Recognition of the thioesterase THEM4 by a helical minibinder

The target was the acyl-coenzyme A thioesterase THEM4 from a bacterium of the Terrabacteria group.

Target sequence, possibly a single domain of the protein: MRDASRCFVCGRDNPIGLKLRFAPEGEGVRAEFTPGDLHVGYEGLVHGGILAALIDDALANIWFTKGMEAVTAKIEVRFRKEVRPGQRLIVTAMPTGSKGGMATARAEVARADGVVVAEGTGLLAVKNDQSGG

Starting binder, 81 residues: GERTKRLVAFLRSAFKRLGFPEGDFDFEDFVNNYSKDIYFKYRSALDRFSASNPSLSLADIDEVFDAFFALVEAIIEEANQ

The two are predicted to dock like this:
Amino acid sequence: MRDASRCFVCGRDNPIGLKLRFAPEGEGVRAEFTPGDLHVGYEGLVHGGILAALIDDALANIWFTKGMEAVTAKIEVRFRKEVRPGQRLIVTAMPTGSKGGMATARAEVARADGVVVAEGTGLLAVKNDQSGG
Amino acid sequence: GERTKRLVAFLRSAFKRLGFPEGDFDFEDFVNNYSKDIYFKYRSALDRFSASNPSLSLADIDEVFDAFFALVEAIIEEANQ
Repeated sequence: MRDASRCFVCGRDNPIGLKLRFAPEGEGVRAEFTPGDLHVGYEGLVHGGILAALIDDALANIWFTKGMEAVTAKIEVRFRKEVRPGQRLIVTAMPTGSKGGMATARAEVARADGVVVAEGTGLLAVKNDQSGG
Repeated sequence: GERTKRLVAFLRSAFKRLGFPEGDFDFEDFVNNYSKDIYFKYRSALDRFSASNPSLSLADIDEVFDAFFALVEAIIEEANQ
């Protein structure tokens, strides 16, 4: 399994990393993240690329938290609401299907008040997972 | 399923229009023997076609890749119903 210790989103050894800690939740995962002033794009708004990175990493962590490697083949992200530094975010992801080592999954980023600010889907290749069959 | 059949028909038509080599994508192999290895085999065929035909429009290439990913997603969805 590839080393992810310097992952921008959840790697603990990345000095500029976001340091999310994904934990299992049901068949999926959950983490919290409060963006700071260094995560902004325009006018004090959190950069959409930060939200997209949260979604991408959450999708992969469905498998990484189980000790499996997953490589993203495609993600699709929809941005719904603006986010400002200091707003605590809940990041969740869950699998939606799998066949033959390929899987689909869905992720959301919501504010602590429950408002979904971004959502996404992914298609992932899961290494060493042939066992459904 | 029906969605898978429609996406296969769409891709066959697009491949014919764009000159995709007929033997380079076996739709029955893809759908009936679907796995990660089969996915990468035919993803590579699309990548080679795109690279070998730089005069094709971005819209045509995007249409093919979008349909290819939709077909993969349809195969997974139908298997999990």

The target site comprised strand residues Gly97 to Lys99 and Met102 to Thr104, the Gly100–Gly101 loop between them, and further strand residues Ala73, Lys74, Leu123, Ala125 and Val126. The binder met it with helices 3 and 4 and a loop. No binder was made or assayed, and all structures and outcomes were computed. Every change was made in the binder, and each variant was compared with the parent sequence, the best design up to that point.

For this binder, F69W with I76R was predicted to hinder binding severely. In helix 4 of the parent, Phe69 lay against target Lys74 and Leu123, while Ile76 covered target Gly97, Ser98 and Met102 to Thr104. The variant could not be placed reliably. A bulkier ring or a partly buried charge may have disturbed the fit.

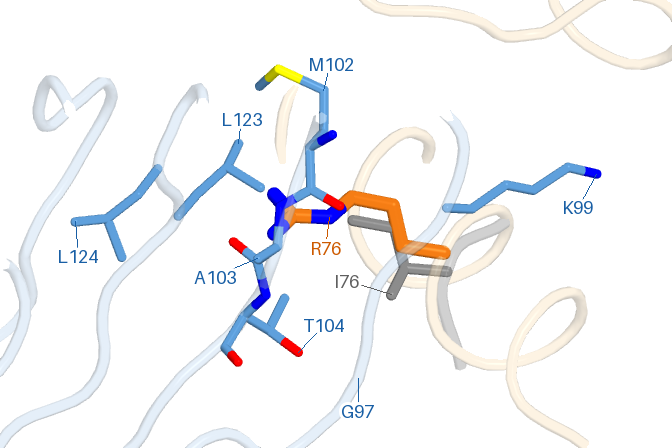
I76R overlaid on the parent pose near target Gly97, Met102 and Thr104, with the old side chain gray, the new one orange and target residues blue. Throughout, dashed lines are the polar contacts of just the one model drawn; a bond that most other predictions lack is treated as absent in the text.

For the K36R, I76V variant, the predicted strength of binding shrank. Binder Lys36, in helix 3, had touched target Gly101, Met102 and Ala125 and hydrogen-bonded to the backbones of Gly100 and Val126. Arginine retained the charge and valine shortened side chain 76 by one carbon, yet these conservative changes left no dependable model of the complex.

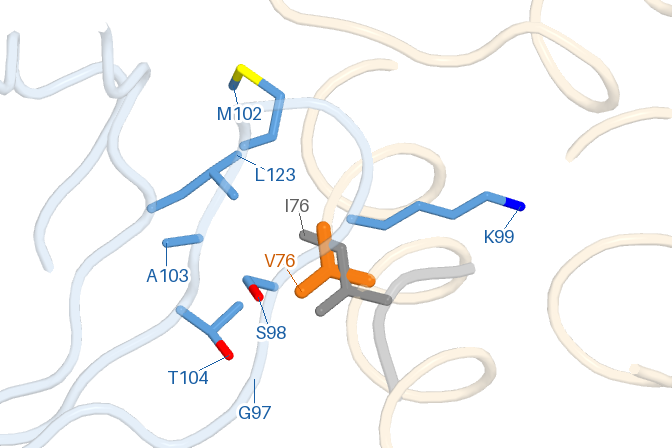
I76V beside target Gly97, Ser98, Met102 and Thr104.

Our model suggested that K36W, F40L and A79E together greatly hindered recognition of the target. Binder Phe40 had rested on target Ala125, and binder Ala79 on target Lys99. Glutamate might in principle have paired with that lysine, but the variant's position was too uncertain to assign contacts.

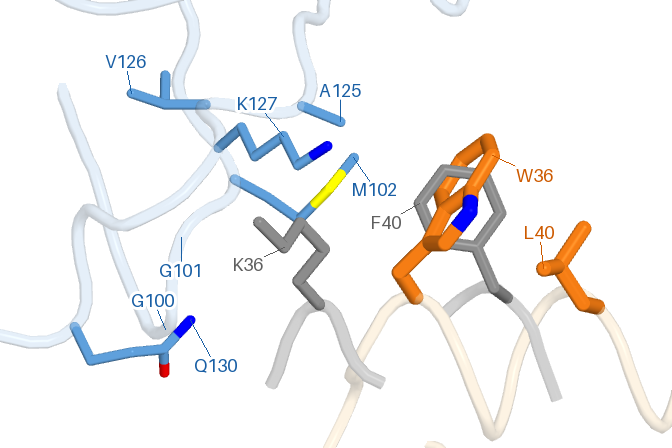
K36W and F40L overlaid on the parent pose near target Gly101, Met102 and Ala125.

The model output for K36V with Y39F was greatly improved binding. Binder Val36 kept the main-chain hydrogen bond to target Gly100 and the contacts with Gly101, Met102 and Ala125, losing the bond to Val126 but touching Lys127. Nearby in helix 3, Phe39 stayed on target Met102 and also reached Ala73. Removing a charge and a hydroxyl probably lowered the cost of shielding this nonpolar patch from water, although their shares could not be separated. Both changes entered the parent sequence.

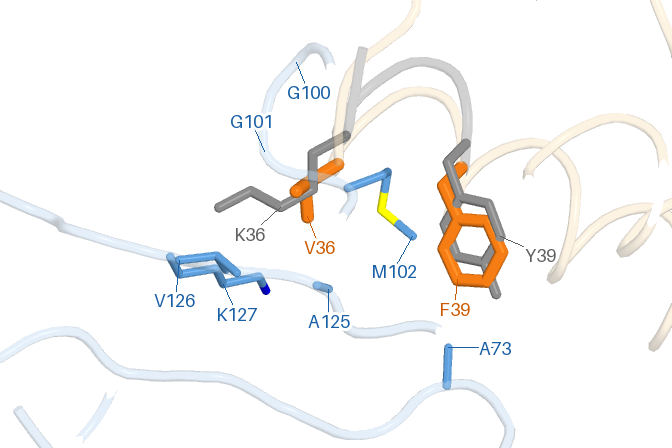
K36V and Y39F with target Ala73, Gly100, Met102 and Ala125.

In the Y34L, F40E, I61V variant, the computed bond with the target was stronger than in the parent. Leu34 in the binder loop lay against target Lys99 and Met102, as tyrosine had. Glu40 gave up the contact with target Ala125, and position 61 had no persistent contact before or after. A backbone hydrogen bond appeared between binder Val31 and target Lys99, so the loop region may have settled more favorably. All three changes were carried forward.

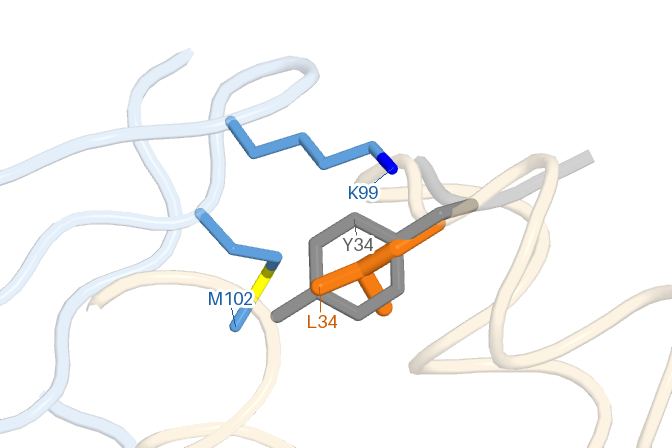
Y34L beside target Lys99 and Met102.

For this binder, V36K with F39Y was expected to hinder binding severely. Neither restored residue held on to the target. The binder shifted, losing the contacts of its Val31 and Leu34 and bringing its Phe20 and Phe25 onto the site. This reversal supported the value of the nonpolar pair.

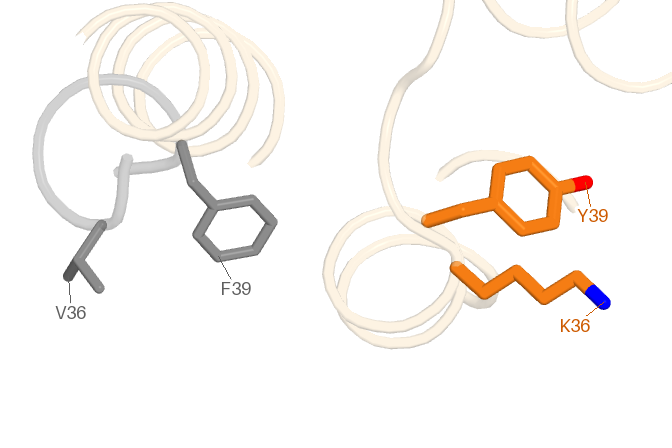
V36K and F39Y, with the parent overlaid on the variant's pose and no target residue close enough to draw.

For the L34Y, E73Y, I76T variant, the computed strength of binding fell sharply. E73Y removed the acid that had formed a salt bridge with target Lys74, and I76T put a hydroxyl where isoleucine had covered the strands. Either could have been costly, but no trustworthy pose emerged to distinguish them or to assess Tyr34.

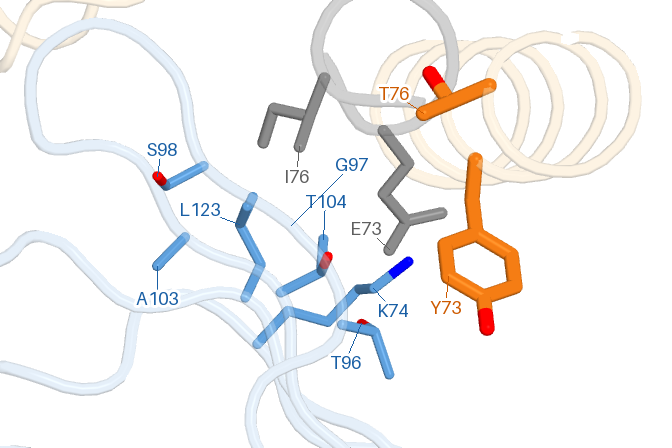
I76T and E73Y overlaid on the parent pose near target Lys74, Gly97 and Thr104.

Our model suggested that F69Y, V72W and I76V strongly hindered recognition. Binder Val72 had touched only target Leu123, whereas Trp72 also reached Ala73, Met102 and Leu124 and hydrogen-bonded to the Ala103 backbone. Tyr69 added target Ala73, and Val76 lost Ala103. The salt bridge disappeared, as did the contacts of binder Leu34 with Lys99 and binder Phe39 with Ala73. The large ring may have gained its contacts at its neighbors' expense.

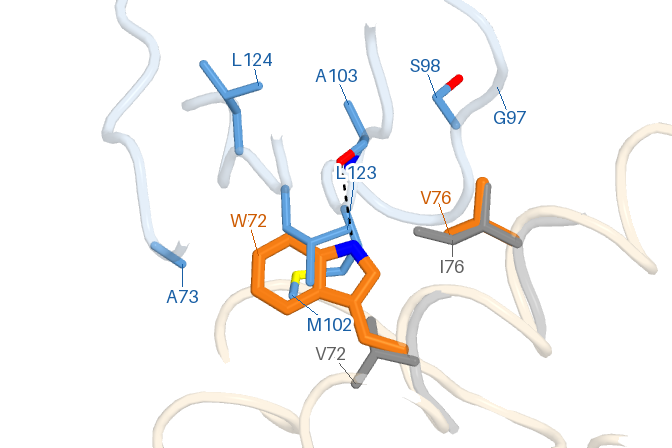
I76V and V72W among target Ala73, Met102, Ala103 and Leu123.

The model output for E73Y with I75Q was badly impaired binding. These helix 4 changes removed the partner of target Lys74 and put a polar amide where Ile75 had lain against target Lys99. The complex was poorly defined, leaving lost charge pairing and poorer nonpolar packing both plausible.

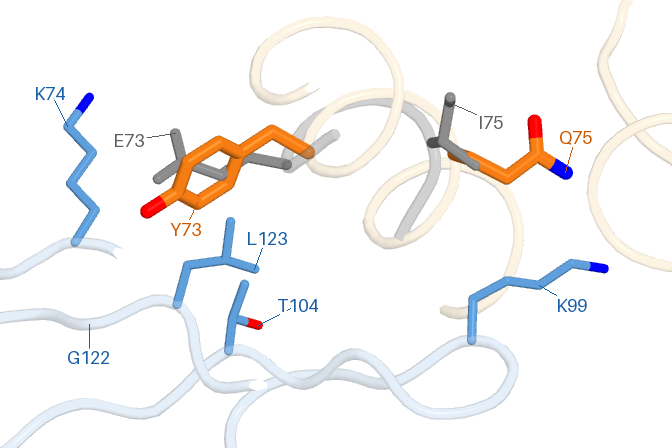
E73Y and I75Q with target Lys74 and Lys99.

In the V36E, F39M, V72A variant, the predicted bond with the target was far weaker than in the parent. No reliable arrangement was found. The changes introduced a charge by target Met102 and Ala125, exchanged a rigid ring for a flexible chain, and shortened the side chain facing target Leu123, probably eroding the nonpolar interface.

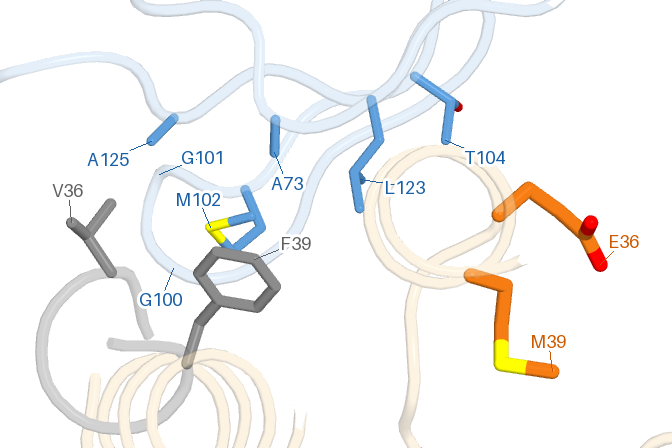
V36E and F39M overlaid on the parent pose near target Ala73, Met102 and Ala125.

For this binder, L34Y, E73A and A79Y were predicted to hinder binding greatly. Tyr34 and Tyr79 retained their predecessors' contacts, both touching target Lys99. Binder Ala73, however, only grazed target Thr104 and could form no salt bridge, and the hydrogen bond from binder Val31 was lost. The missing polar interactions offered a likely explanation.

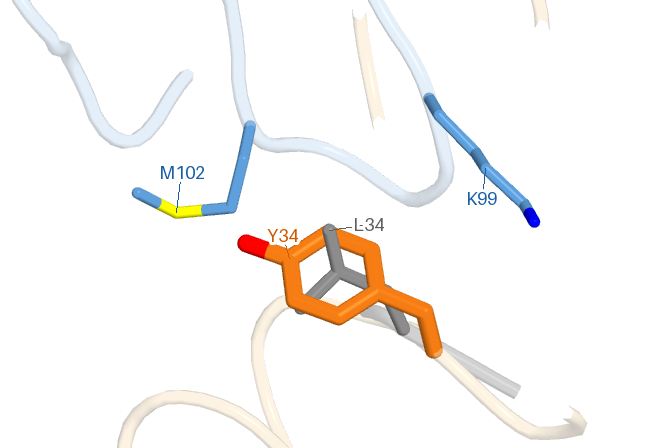
L34Y beside target Lys99 and Met102.

For the L34G, V36I variant, the modelled strength of binding shrank markedly. Binder Ile36 reproduced the contacts of valine, but Gly34 only brushed target Lys99 and Gly100 and no longer reached Met102. Lost packing and a more flexible loop seemed the likelier causes, although isoleucine was not examined alone.

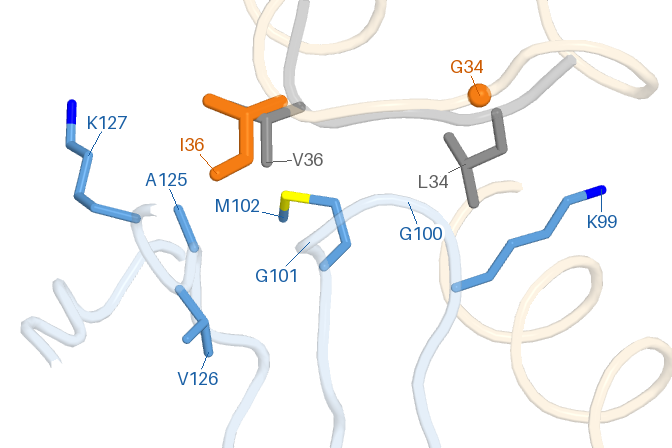
V36I and L34G with target Lys99, Gly100, Met102 and Ala125.

Our model suggested that L34T, F69Y and E73D hindered recognition. Binder Asp73 preserved the salt bridge and Tyr69 kept the contacts of phenylalanine, but Thr34 touched target Lys99 without reaching Met102. Target Lys127 gained a contact with binder Val36 and a salt bridge with binder Glu40, which apparently did not compensate.

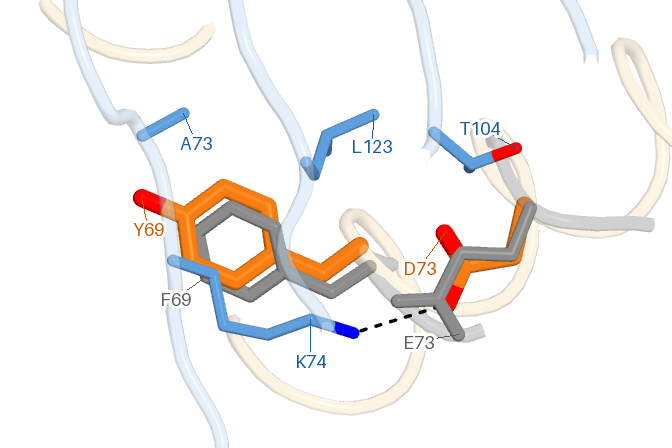
F69Y and E73D near target Lys74 and Leu123.

The model output for F39Q with R43K was severely impaired binding, and the pose was uncertain. In helix 3, Arg43 had only skimmed target Ala73, whereas Phe39 had lain against both Ala73 and Met102. Replacing that ring with an amide was therefore the more probable liability.

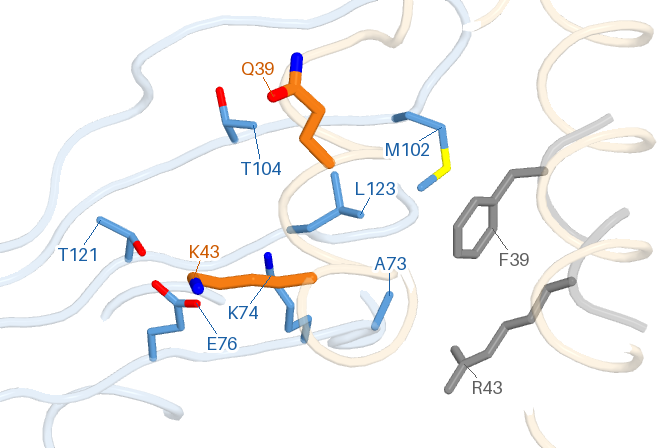
F39Q and R43K overlaid on the parent pose near target Ala73 and Met102.

In the N32Q, L34K, I76T variant, the computed bond with the target was much weaker than in the parent. Binder Asn32, in helix 2, had scarcely met target Lys99. Lys34 may have been repelled by that lysine, and Thr76 offered the strands less nonpolar surface, but no credible pose was available to check either idea.

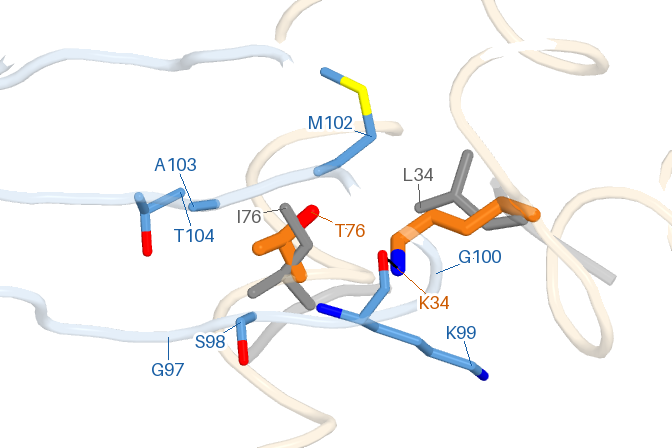
I76T and L34K with target Gly97, Lys99, Met102 and Thr104.

For this binder, V31E, N32Q and V36F were expected to hinder binding. The backbone hydrogen bond to target Lys99 passed from binder position 31 to Gln32, and Glu31 made only glancing contact. Phe36 kept the bond to target Gly100 and the packing with Met102 and Ala125, but exchanged Gly101 for Lys127. These modest differences did not clearly explain the decline.

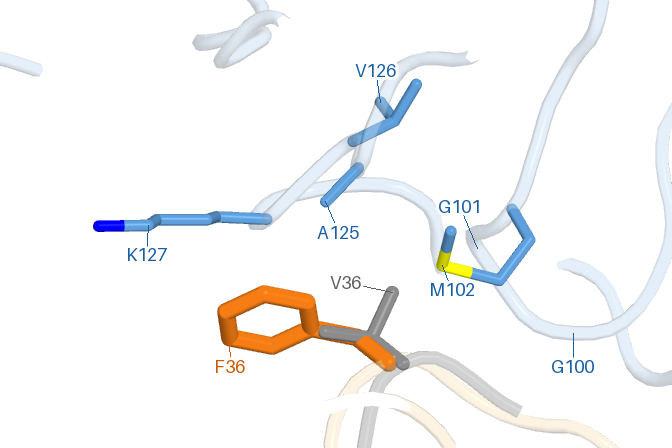
V36F with target Gly100, Met102, Ala125 and Lys127.

For the V36S, E77A variant, the predicted strength of binding dropped steeply. Binder Ser36 lost the steady contacts of valine, while position 77 had none before or after. The binder moved, releasing its Val31 and Leu34 and engaging through its Phe15, Phe20 and Pro21. A small polar side chain at 36 probably anchored it poorly, though an indirect effect of E77A remained possible.

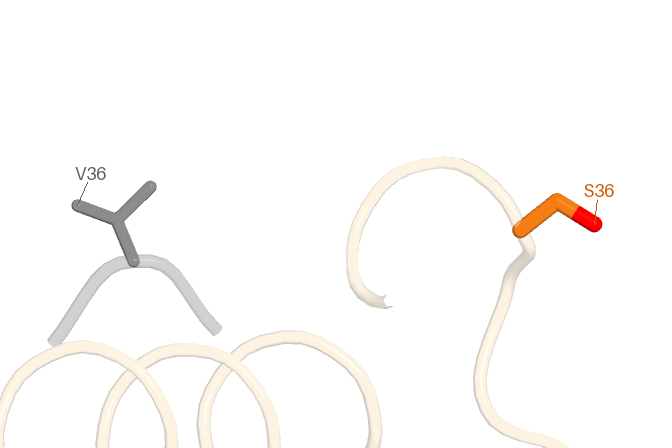
V36S, with the parent overlaid on the variant's pose and no target residue close enough to draw.

Our model suggested that L34A with F69Y hindered recognition. Binder Ala34 kept target Lys99 but lost Met102, and Tyr69 kept target Leu123 but lost Lys74. The Val31 hydrogen bond also vanished, and new contacts from binder Phe30 and Val72 to Met102 did not offset the losses. Like glycine and threonine, alanine seemed too short for position 34.

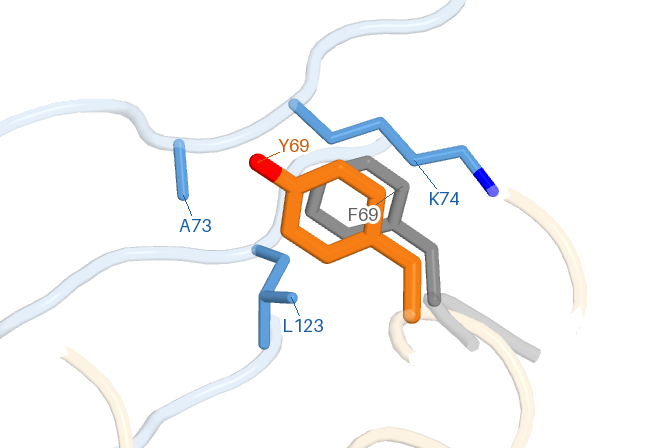
F69Y near target Ala73, Lys74 and Leu123.

The model output for R43E, F69H and I76E was greatly impaired binding, with no well-defined complex. The changes reversed a peripheral charge, set a more polar ring by target Leu123, and put an acid in place of the broadly packed Ile76. Burying that carboxylate would probably have been costly.

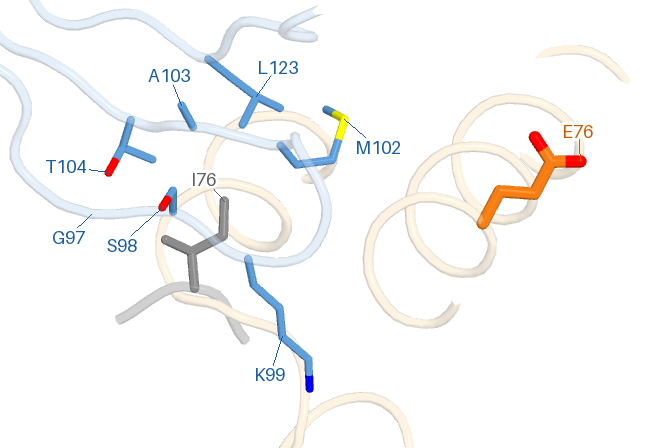
I76E overlaid on the parent pose near target Gly97, Met102 and Thr104.

The best design carried Y34L, K36V, Y39F, F40E and I61V. It was predicted to bind far better than the starting binder, and its interface was modelled with confidence.

Final sequence: GERTKRLVAFLRSAFKRLGFPEGDFDFEDFVNNLSVDIFEKYRSALDRFSASNPSLSLADVDEVFDAFFALVEAIIEEANQ

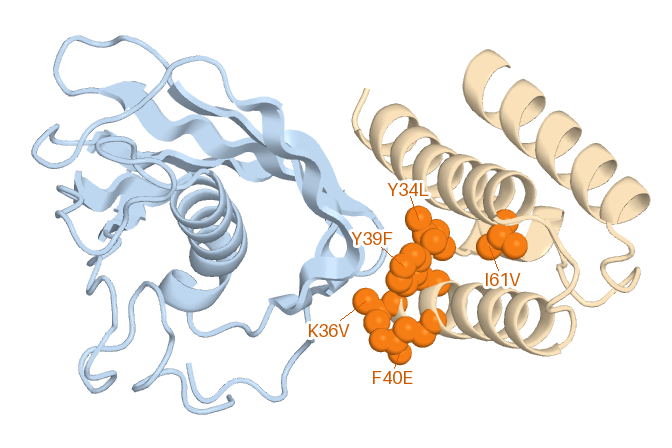
The final complex, with the target pale blue, the binder pale orange and the side chains that differ from the start as orange spheres.

The predictions favored nonpolar side chains around target Met102: leucine at binder position 34, compact valine at 36 and phenylalanine at 39. On helix 4 they favored keeping Phe69 and Val72 against target Leu123, Ile75 and Ala79 along target Lys99, and Ile76 across the strand surface from Gly97 to Thr104. The polar support came from an acid at binder position 73 paired with target Lys74, and from hydrogen bonds linking binder Val31, Val36 and Asn80 to target Lys99, Gly100 and Ser98, respectively.

The predictions disfavored variants with short side chains at binder position 34, charged or polar ones at 36, 39 or 76, tryptophan at 69 or 72, or no acid at 73. Because the changes always came in groups, these preferences were inferences about individual positions. Overall, the models favored a close nonpolar fit that preserved the salt bridge and backbone hydrogen bonds over one that merely added contacts.